# Designing a nanobody against a Limnobacter DUF5675 family protein

The target, a DUF5675 family protein from Limnobacter: MTEGYIIYVNRRWQTSESTISDFYIEGTDLKGYVLEEKGPSSAQARMQLRIPVGEYNLVWHRGGRFGKQVPKLFNAQVSPGRLILIHPGNDAKDTEGCLIVGQSRKVNRVEGSKLKFDQLMKLLEPTDLSKSKLIISEDFQ

The starting nanobody, numbered sequentially along its chain: QVQLQESGGGLVQAGGSLRLSCAVSGIIVSTYVMYWYRQAPGKQRELVAIITRDGTTTYADSAKGRFTISRDNTKNTVYLQMDNLKPEDTAVYYCNAWRNGDRYWGQGTQVTVSS

All structures and binding effects described here are computed predictions, and none is a measurement.

## Round 1: R53Y

We evaluate R53Y, and the verdict is a large predicted loss. In the starting design, R53 in the binder's CDR2 lies against the target's I6 and E26 and forms a salt bridge with that glutamate. The variant cannot be placed on the target with confidence. Tyrosine offers a packing surface but no positive charge, so the missing salt bridge is a likely cause. The starting sequence remains our working design.

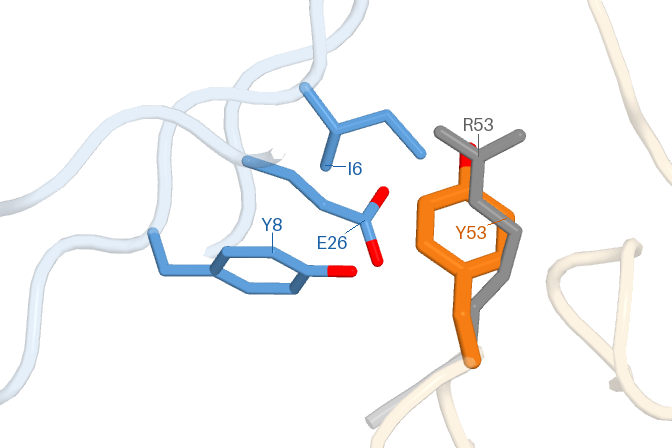
R53Y laid onto the earlier design's pose near target I6, Y8 and E26, with the old side chain gray, the new one orange and the target's residues blue. These views use one predicted model apiece and draw its polar contacts as dashes; the discussion ignores those that don't recur across predictions.

## Round 2: V33I

For the V33I variant, binding to the target probably improves. V33, in the binder's CDR1, rests on the target's I135. Isoleucine keeps that contact and also reaches the target's I6. It retains valine's branched shape while adding one carbon, which plausibly fills a gap between these two hydrophobic strand residues. Elsewhere, the binder's R53 stops packing against target E26 but keeps the salt bridge. V33I enters the working design.

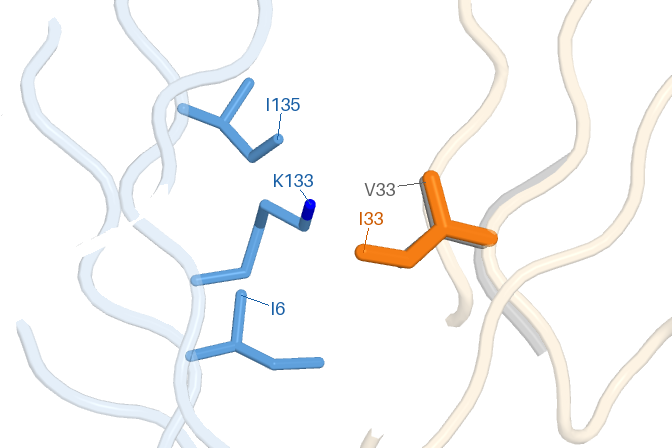
V33I beside target I6, K133 and I135.

## Round 3: R53L/N100R

The computed result for R53L/N100R is much weaker binding. Leucine removes the binder's charge opposite target E26. Arginine replaces N100 in the binder's CDR3, a compact residue that sits against the target's E3 and K131 and hydrogen-bonds to the backbone of target G4. No reliable complex emerges. Either mutation could be responsible, and testing them together cannot separate their effects. We keep neither.

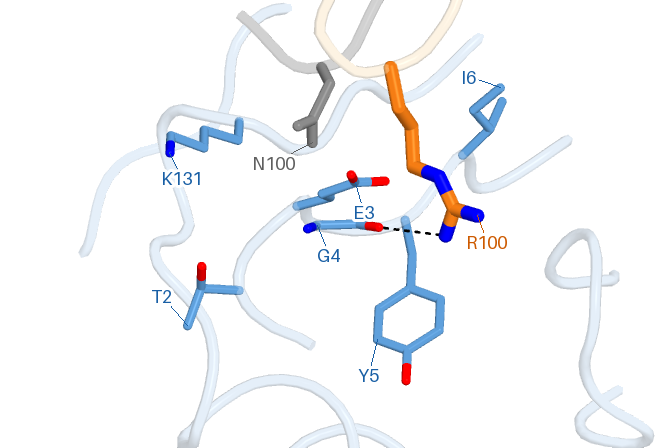
N100R among target T2, E3, G4, Y5, I6 and K131.

## Round 4: R99S

For binding to the target, R99S is predicted to be very harmful. In the working design, R99 in the binder's CDR3 forms a salt bridge with E3, on a loop near the target's N-terminus. Serine is short and neutral, so it cannot reproduce that pairing, which may be why the variant has no well-defined position on the target. R99 stays.

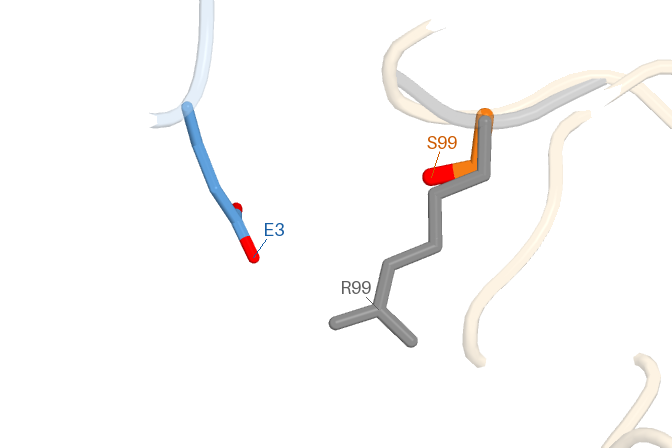
R99S near target E3, superimposed on the earlier design's pose.

## Round 5: G101F

The G101F variant probably binds the target far worse. G101, in the binder's CDR3, only grazes the target's helical residues S130 and K131, and with phenylalanine the binding arrangement becomes uncertain. So light a contact does not explain the loss. The ring may lack room, or the loop may need a backbone conformation that glycine adopts easily. We retain the glycine.

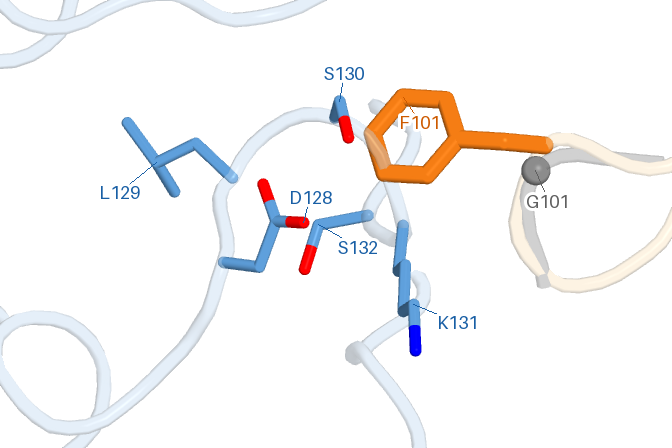
G101F overlaid on the earlier design's pose, next to target D128, L129, S130, K131 and S132.

## Round 6: N100T

Next comes N100T, for which predicted binding worsens sharply. The binder's N100 nestles against target E3 and K131 and makes a hydrogen bond to the backbone of target G4. The variant yields no trustworthy model of the complex. Threonine is also polar, but it is shorter and branches close to the main chain. Hydrogen bonds depend on distance and direction, so the site may need the particular reach of asparagine, which we keep.

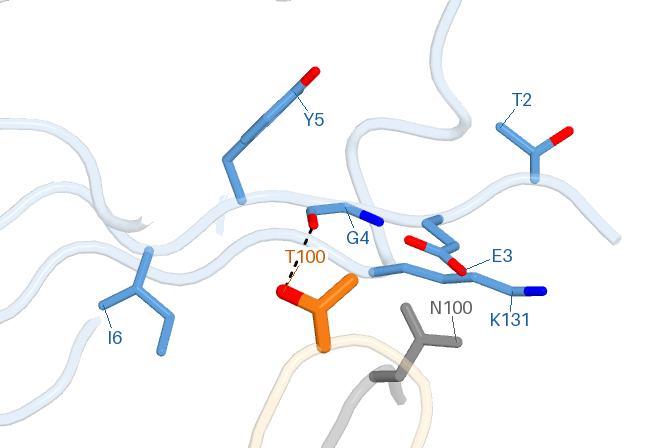
N100T with target T2, E3, G4, Y5, I6 and K131 around it.

## Round 7: I50M

We assess I50M and find a large predicted loss. I50, in the binder's CDR2, sits against the target's G54, while the methionine variant has no dependable placement. Because glycine has no side chain, a partner can lie close to the target's backbone here. Branched isoleucine may fit that surface better than a longer, more flexible chain, although the contact alone does not account for so large an effect. I50 remains.

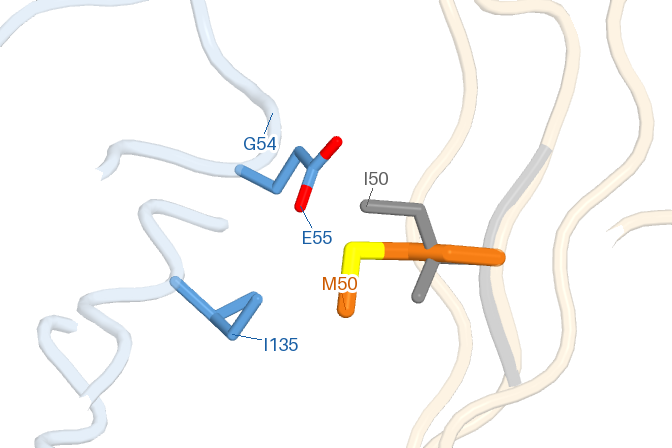
I50M set onto the earlier design's pose, beside target G54, E55 and I135.

## Round 8: R53T

With R53T, binding to the target probably deteriorates severely. Threonine has neither the length that lets the binder's R53 lie along target I6 nor the charge to pair with target E26, and the modelled complex becomes unreliable. A small polar residue thus fares as poorly as tyrosine did, which points toward the lost charge as the shared problem. The working design is unchanged.

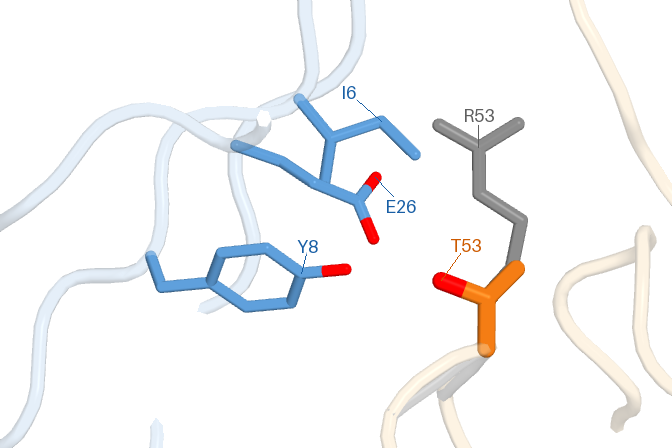
R53T placed on the earlier design's pose, with target I6, Y8 and E26.

## Round 9: I33Y

For I33Y, the computation gives far weaker binding. The binder's I33 spans the target's I6 and I135, and with tyrosine no convincing bound arrangement is found. Since the step from valine to isoleucine helped, we might expect more bulk to help again. However, a rigid ring tipped with a hydroxyl is probably too large, and the wrong shape, for this small aliphatic patch. We keep I33.

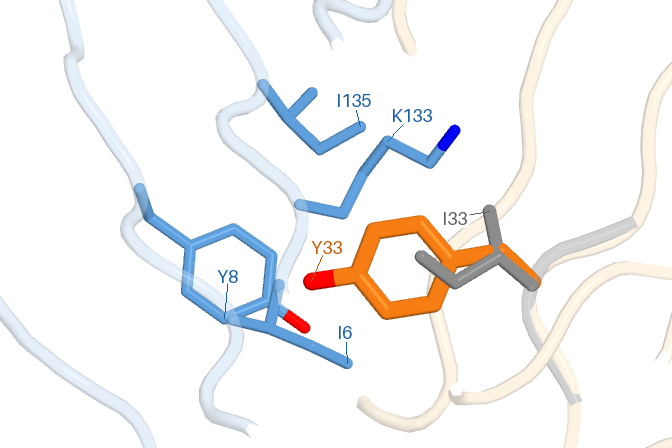
I33Y superimposed on the earlier design's pose, among target I6, Y8, K133 and I135.

## Round 10: T52Y

T52Y is expected to be highly detrimental to binding. T52, in the binder's CDR2, leans on the ring of the target's Y8, and the variant cannot be positioned with any certainty. Two aromatic rings can pack well together, but only if there is space for both. A threonine already reaches the target here, so tyrosine probably crowds the interface. The mutation is dropped.

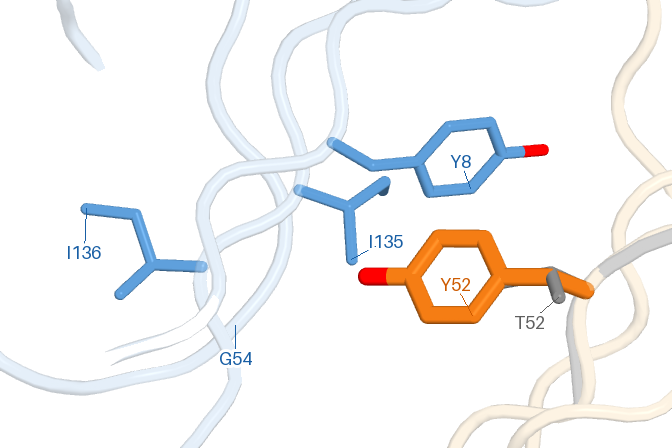
T52Y laid onto the earlier design's pose, near target Y8, G54, I135 and I136.

## Round 11: R53W

The R53W variant binds much worse, according to the prediction. Tryptophan could in principle cover target I6, as the binder's R53 does, but it cannot form the salt bridge to target E26. Again the position on the target is unresolved. Every replacement so far at this site has been neutral, and whether it is large or small, the result is consistent with a need for positive charge. R53 is retained.

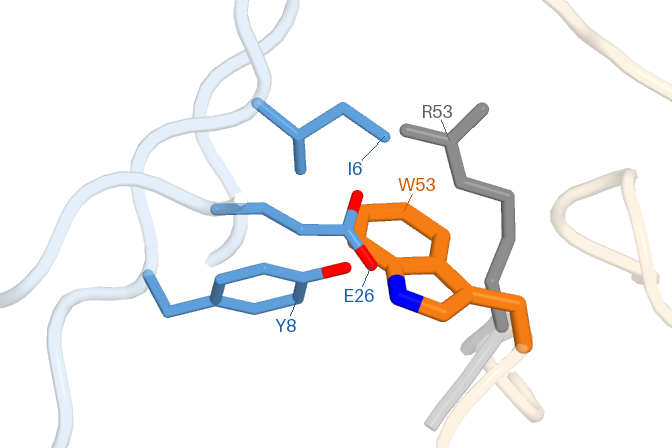
R53W overlaid on the earlier design's pose, facing target I6, Y8 and E26.

## Round 12: I33P

We turn to I33P, where modelled binding falls steeply. The binder's I33 contacts target I6 and I135, whereas the proline variant gives no credible complex. Proline is nonpolar, but its side chain folds back onto the main chain, shortening its reach and removing a backbone NH. It may therefore both weaken the packing and distort the end of CDR1. Isoleucine stays.

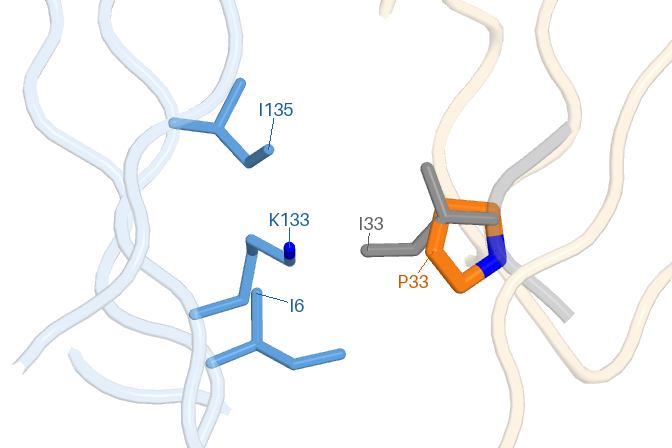
I33P set onto the earlier design's pose, beside target I6, K133 and I135.

## Round 13: Y35R/N100T

The verdict on Y35R/N100T is a large predicted loss. Y35, in the binder's CDR1, both rests against and hydrogen-bonds to the target's E55, while the binder's N100 bonds to the backbone of target G4. The double variant has no secure placement. Arginine might seem a natural partner for a glutamate, but N100T alone already produces this outcome, so we learn little about Y35R except that it offers no rescue. Both mutations are discarded.

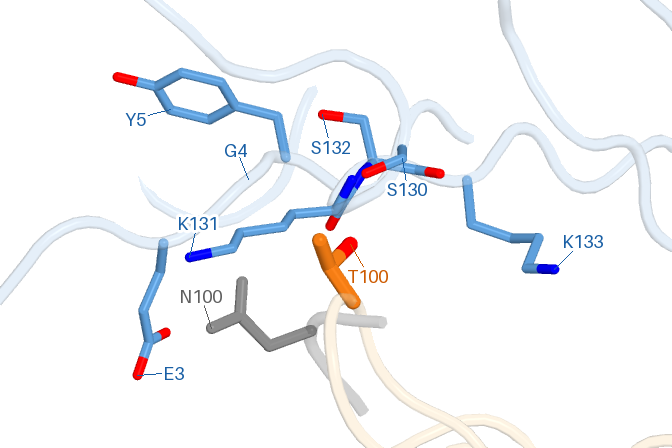
N100T placed on the earlier design's pose, near target E3, G4, Y5, S130, K131, S132 and K133.

## Round 14: I33W/D54W

For the I33W/D54W variant, binding probably deteriorates greatly. One tryptophan replaces the binder's I33, which fits against target I6 and I135. The other replaces D54 in the binder's CDR2, which hydrogen-bonds to target Y24. How the variant would sit on the target is unclear. Crowding at binder position 33 would agree with the tyrosine result, but losing the aspartate's hydrogen bond may also matter. Neither mutation goes forward.

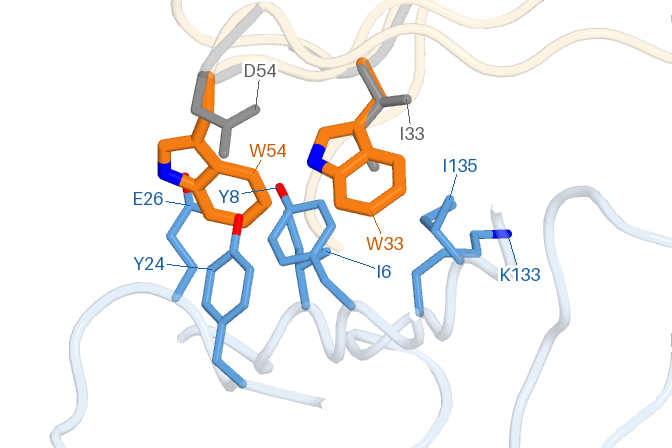
I33W/D54W superimposed on the earlier design's pose, with target I6, Y8, Y24, E26, K133 and I135.

## Round 15: I33P/T52L

Computed binding for I33P/T52L is far weaker. The mutations alter the binder's contacts with target I6 and I135 at position 33 and with target Y8 at position 52, and no dependable complex results. Proline by itself is already enough to cause such a loss, so leucine's suitability beside target Y8 remains open. We leave the working design as it is.

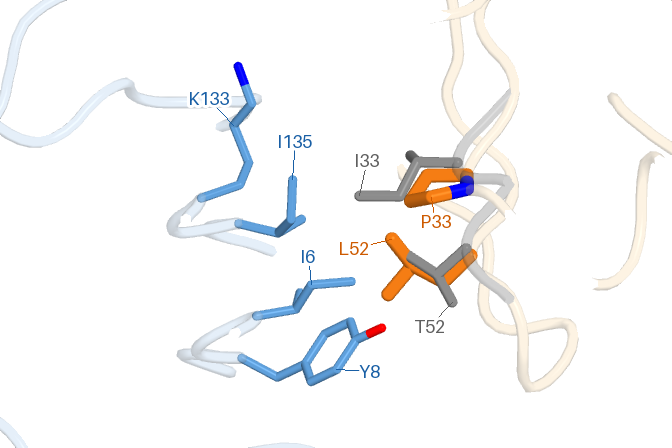
I33P/T52L laid onto the earlier design's pose, near target I6, Y8, K133 and I135.

## Round 16: T52V/T58I

For binding to the target, T52V/T58I is predicted to be beneficial. Both mutations lie in the binder's CDR2. V52 rests on target Y8 just as threonine did, with a methyl in place of the hydroxyl and almost the same size. The binder's T58 touches target V53 and S137, whereas I58 keeps S137 and exchanges V53 for target I135.

Each mutation preserves a branched shape while making it more hydrophobic, which plausibly suits the nonpolar faces of target Y8 and I135. We cannot credit either one alone, and both join V33I in the working design.

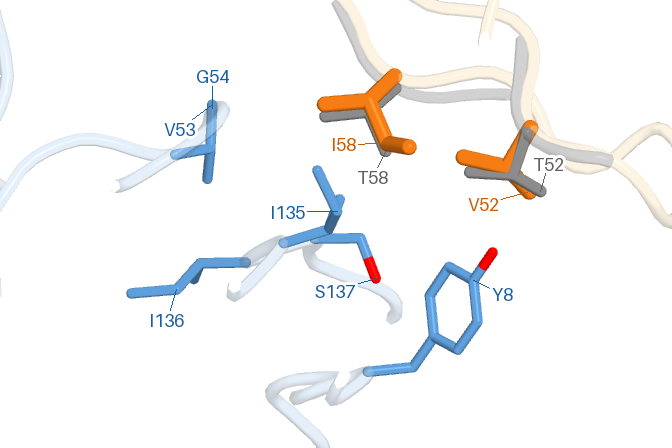
T52V/T58I beside target Y8, V53, G54, I135, I136 and S137.

## Round 17: R103Q

The R103Q variant probably binds the target much worse. R103, in the binder's CDR3, forms a salt bridge with target E55 but also lies near the positively charged target K133. Glutamine removes the attraction and the possible repulsion together, and the variant no longer has a convincing position on the target. We infer that the salt bridge is worth more than the nearby like charge costs. R103 stays.

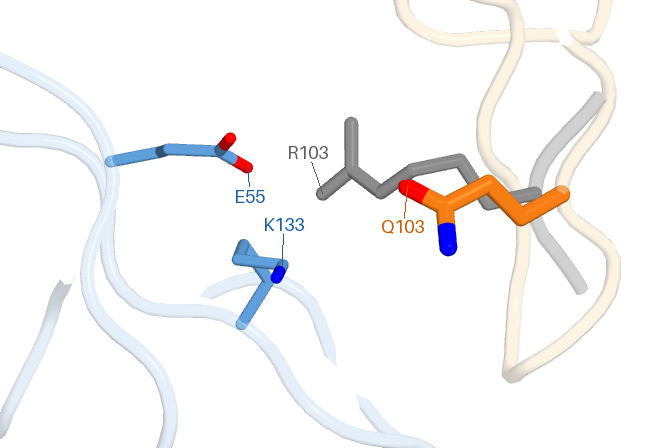
R103Q overlaid on the earlier design's pose, near target E55 and K133.

## Round 18: T56R

Here we consider T56R, and predicted binding improves. T56, in the binder's CDR2, makes no consistent contact with the target. Arginine reaches across to lie against target Y8 and hydrogen-bond to target Y24. Its long chain and flat, hydrogen-donating tip suit a pair of tyrosines, so the gain plausibly comes from recruiting an idle position. The salt bridge between binder R99 and target E3, absent from the preceding model, also reappears. T56R is carried forward.

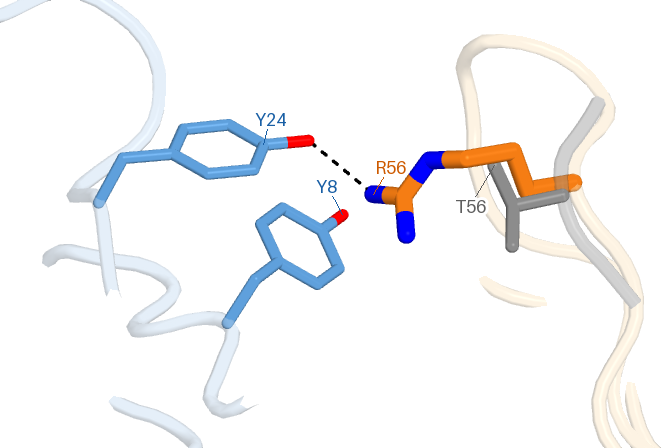
T56R beside target Y8 and Y24.

## The resulting design

The best design overall carries V33I/T52V/T56R/T58I. It is predicted to bind far better than the starting nanobody, with a confidently modelled interface.

Its sequence: QVQLQESGGGLVQAGGSLRLSCAVSGIIVSTYIMYWYRQAPGKQRELVAIIVRDGRTIYADSAKGRFTISRDNTKNTVYLQMDNLKPEDTAVYYCNAWRNGDRYWGQGTQVTVSS

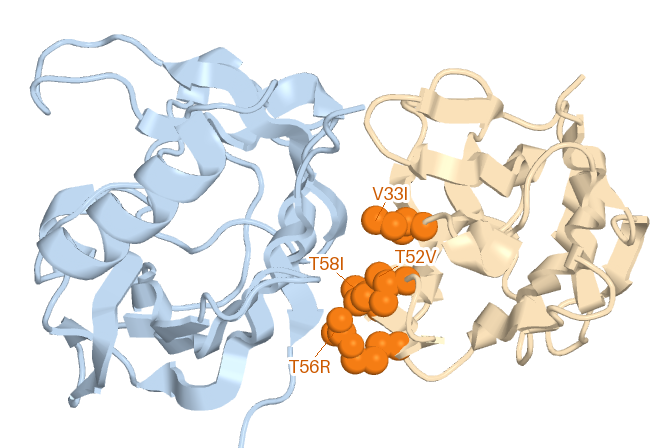
The whole final complex, with the target pale blue, the binder pale orange and the side chains that differ from the start shown as orange spheres.

## What this target wants from a binder

The predictions favor compact, branched hydrophobic side chains against the target's strands. Binder I33 covers target I6 and I135, I50 meets target G54, V52 rests on target Y8, and I58 contacts target I135 and S137. Beside them, a long arginine at binder position 56 engages target Y8 and Y24.

They also favor positive charges opposite the target's glutamates. Binder R53 pairs with target E26, R99 with target E3, and R103 with target E55. At binder position 100, they prefer asparagine, which reaches the backbone of target G4.

Other contacts persist without having been tested in isolation. Binder Y35 and framework Y37 hydrogen-bond to target E55, framework K64 pairs with target E138, and W98 in CDR3 lies across target K131, S132 and K133.

On the binder, the predictions argue against neutralizing R53, R99 or R103, placing aromatic rings at positions 33, 52 or 101, and using proline at 33. Even the mild-looking I50M and N100T are strongly disfavored. The predicted gains come from small increases in hydrophobic packing and from extending an unused side chain toward the target, with the salt bridges kept in place.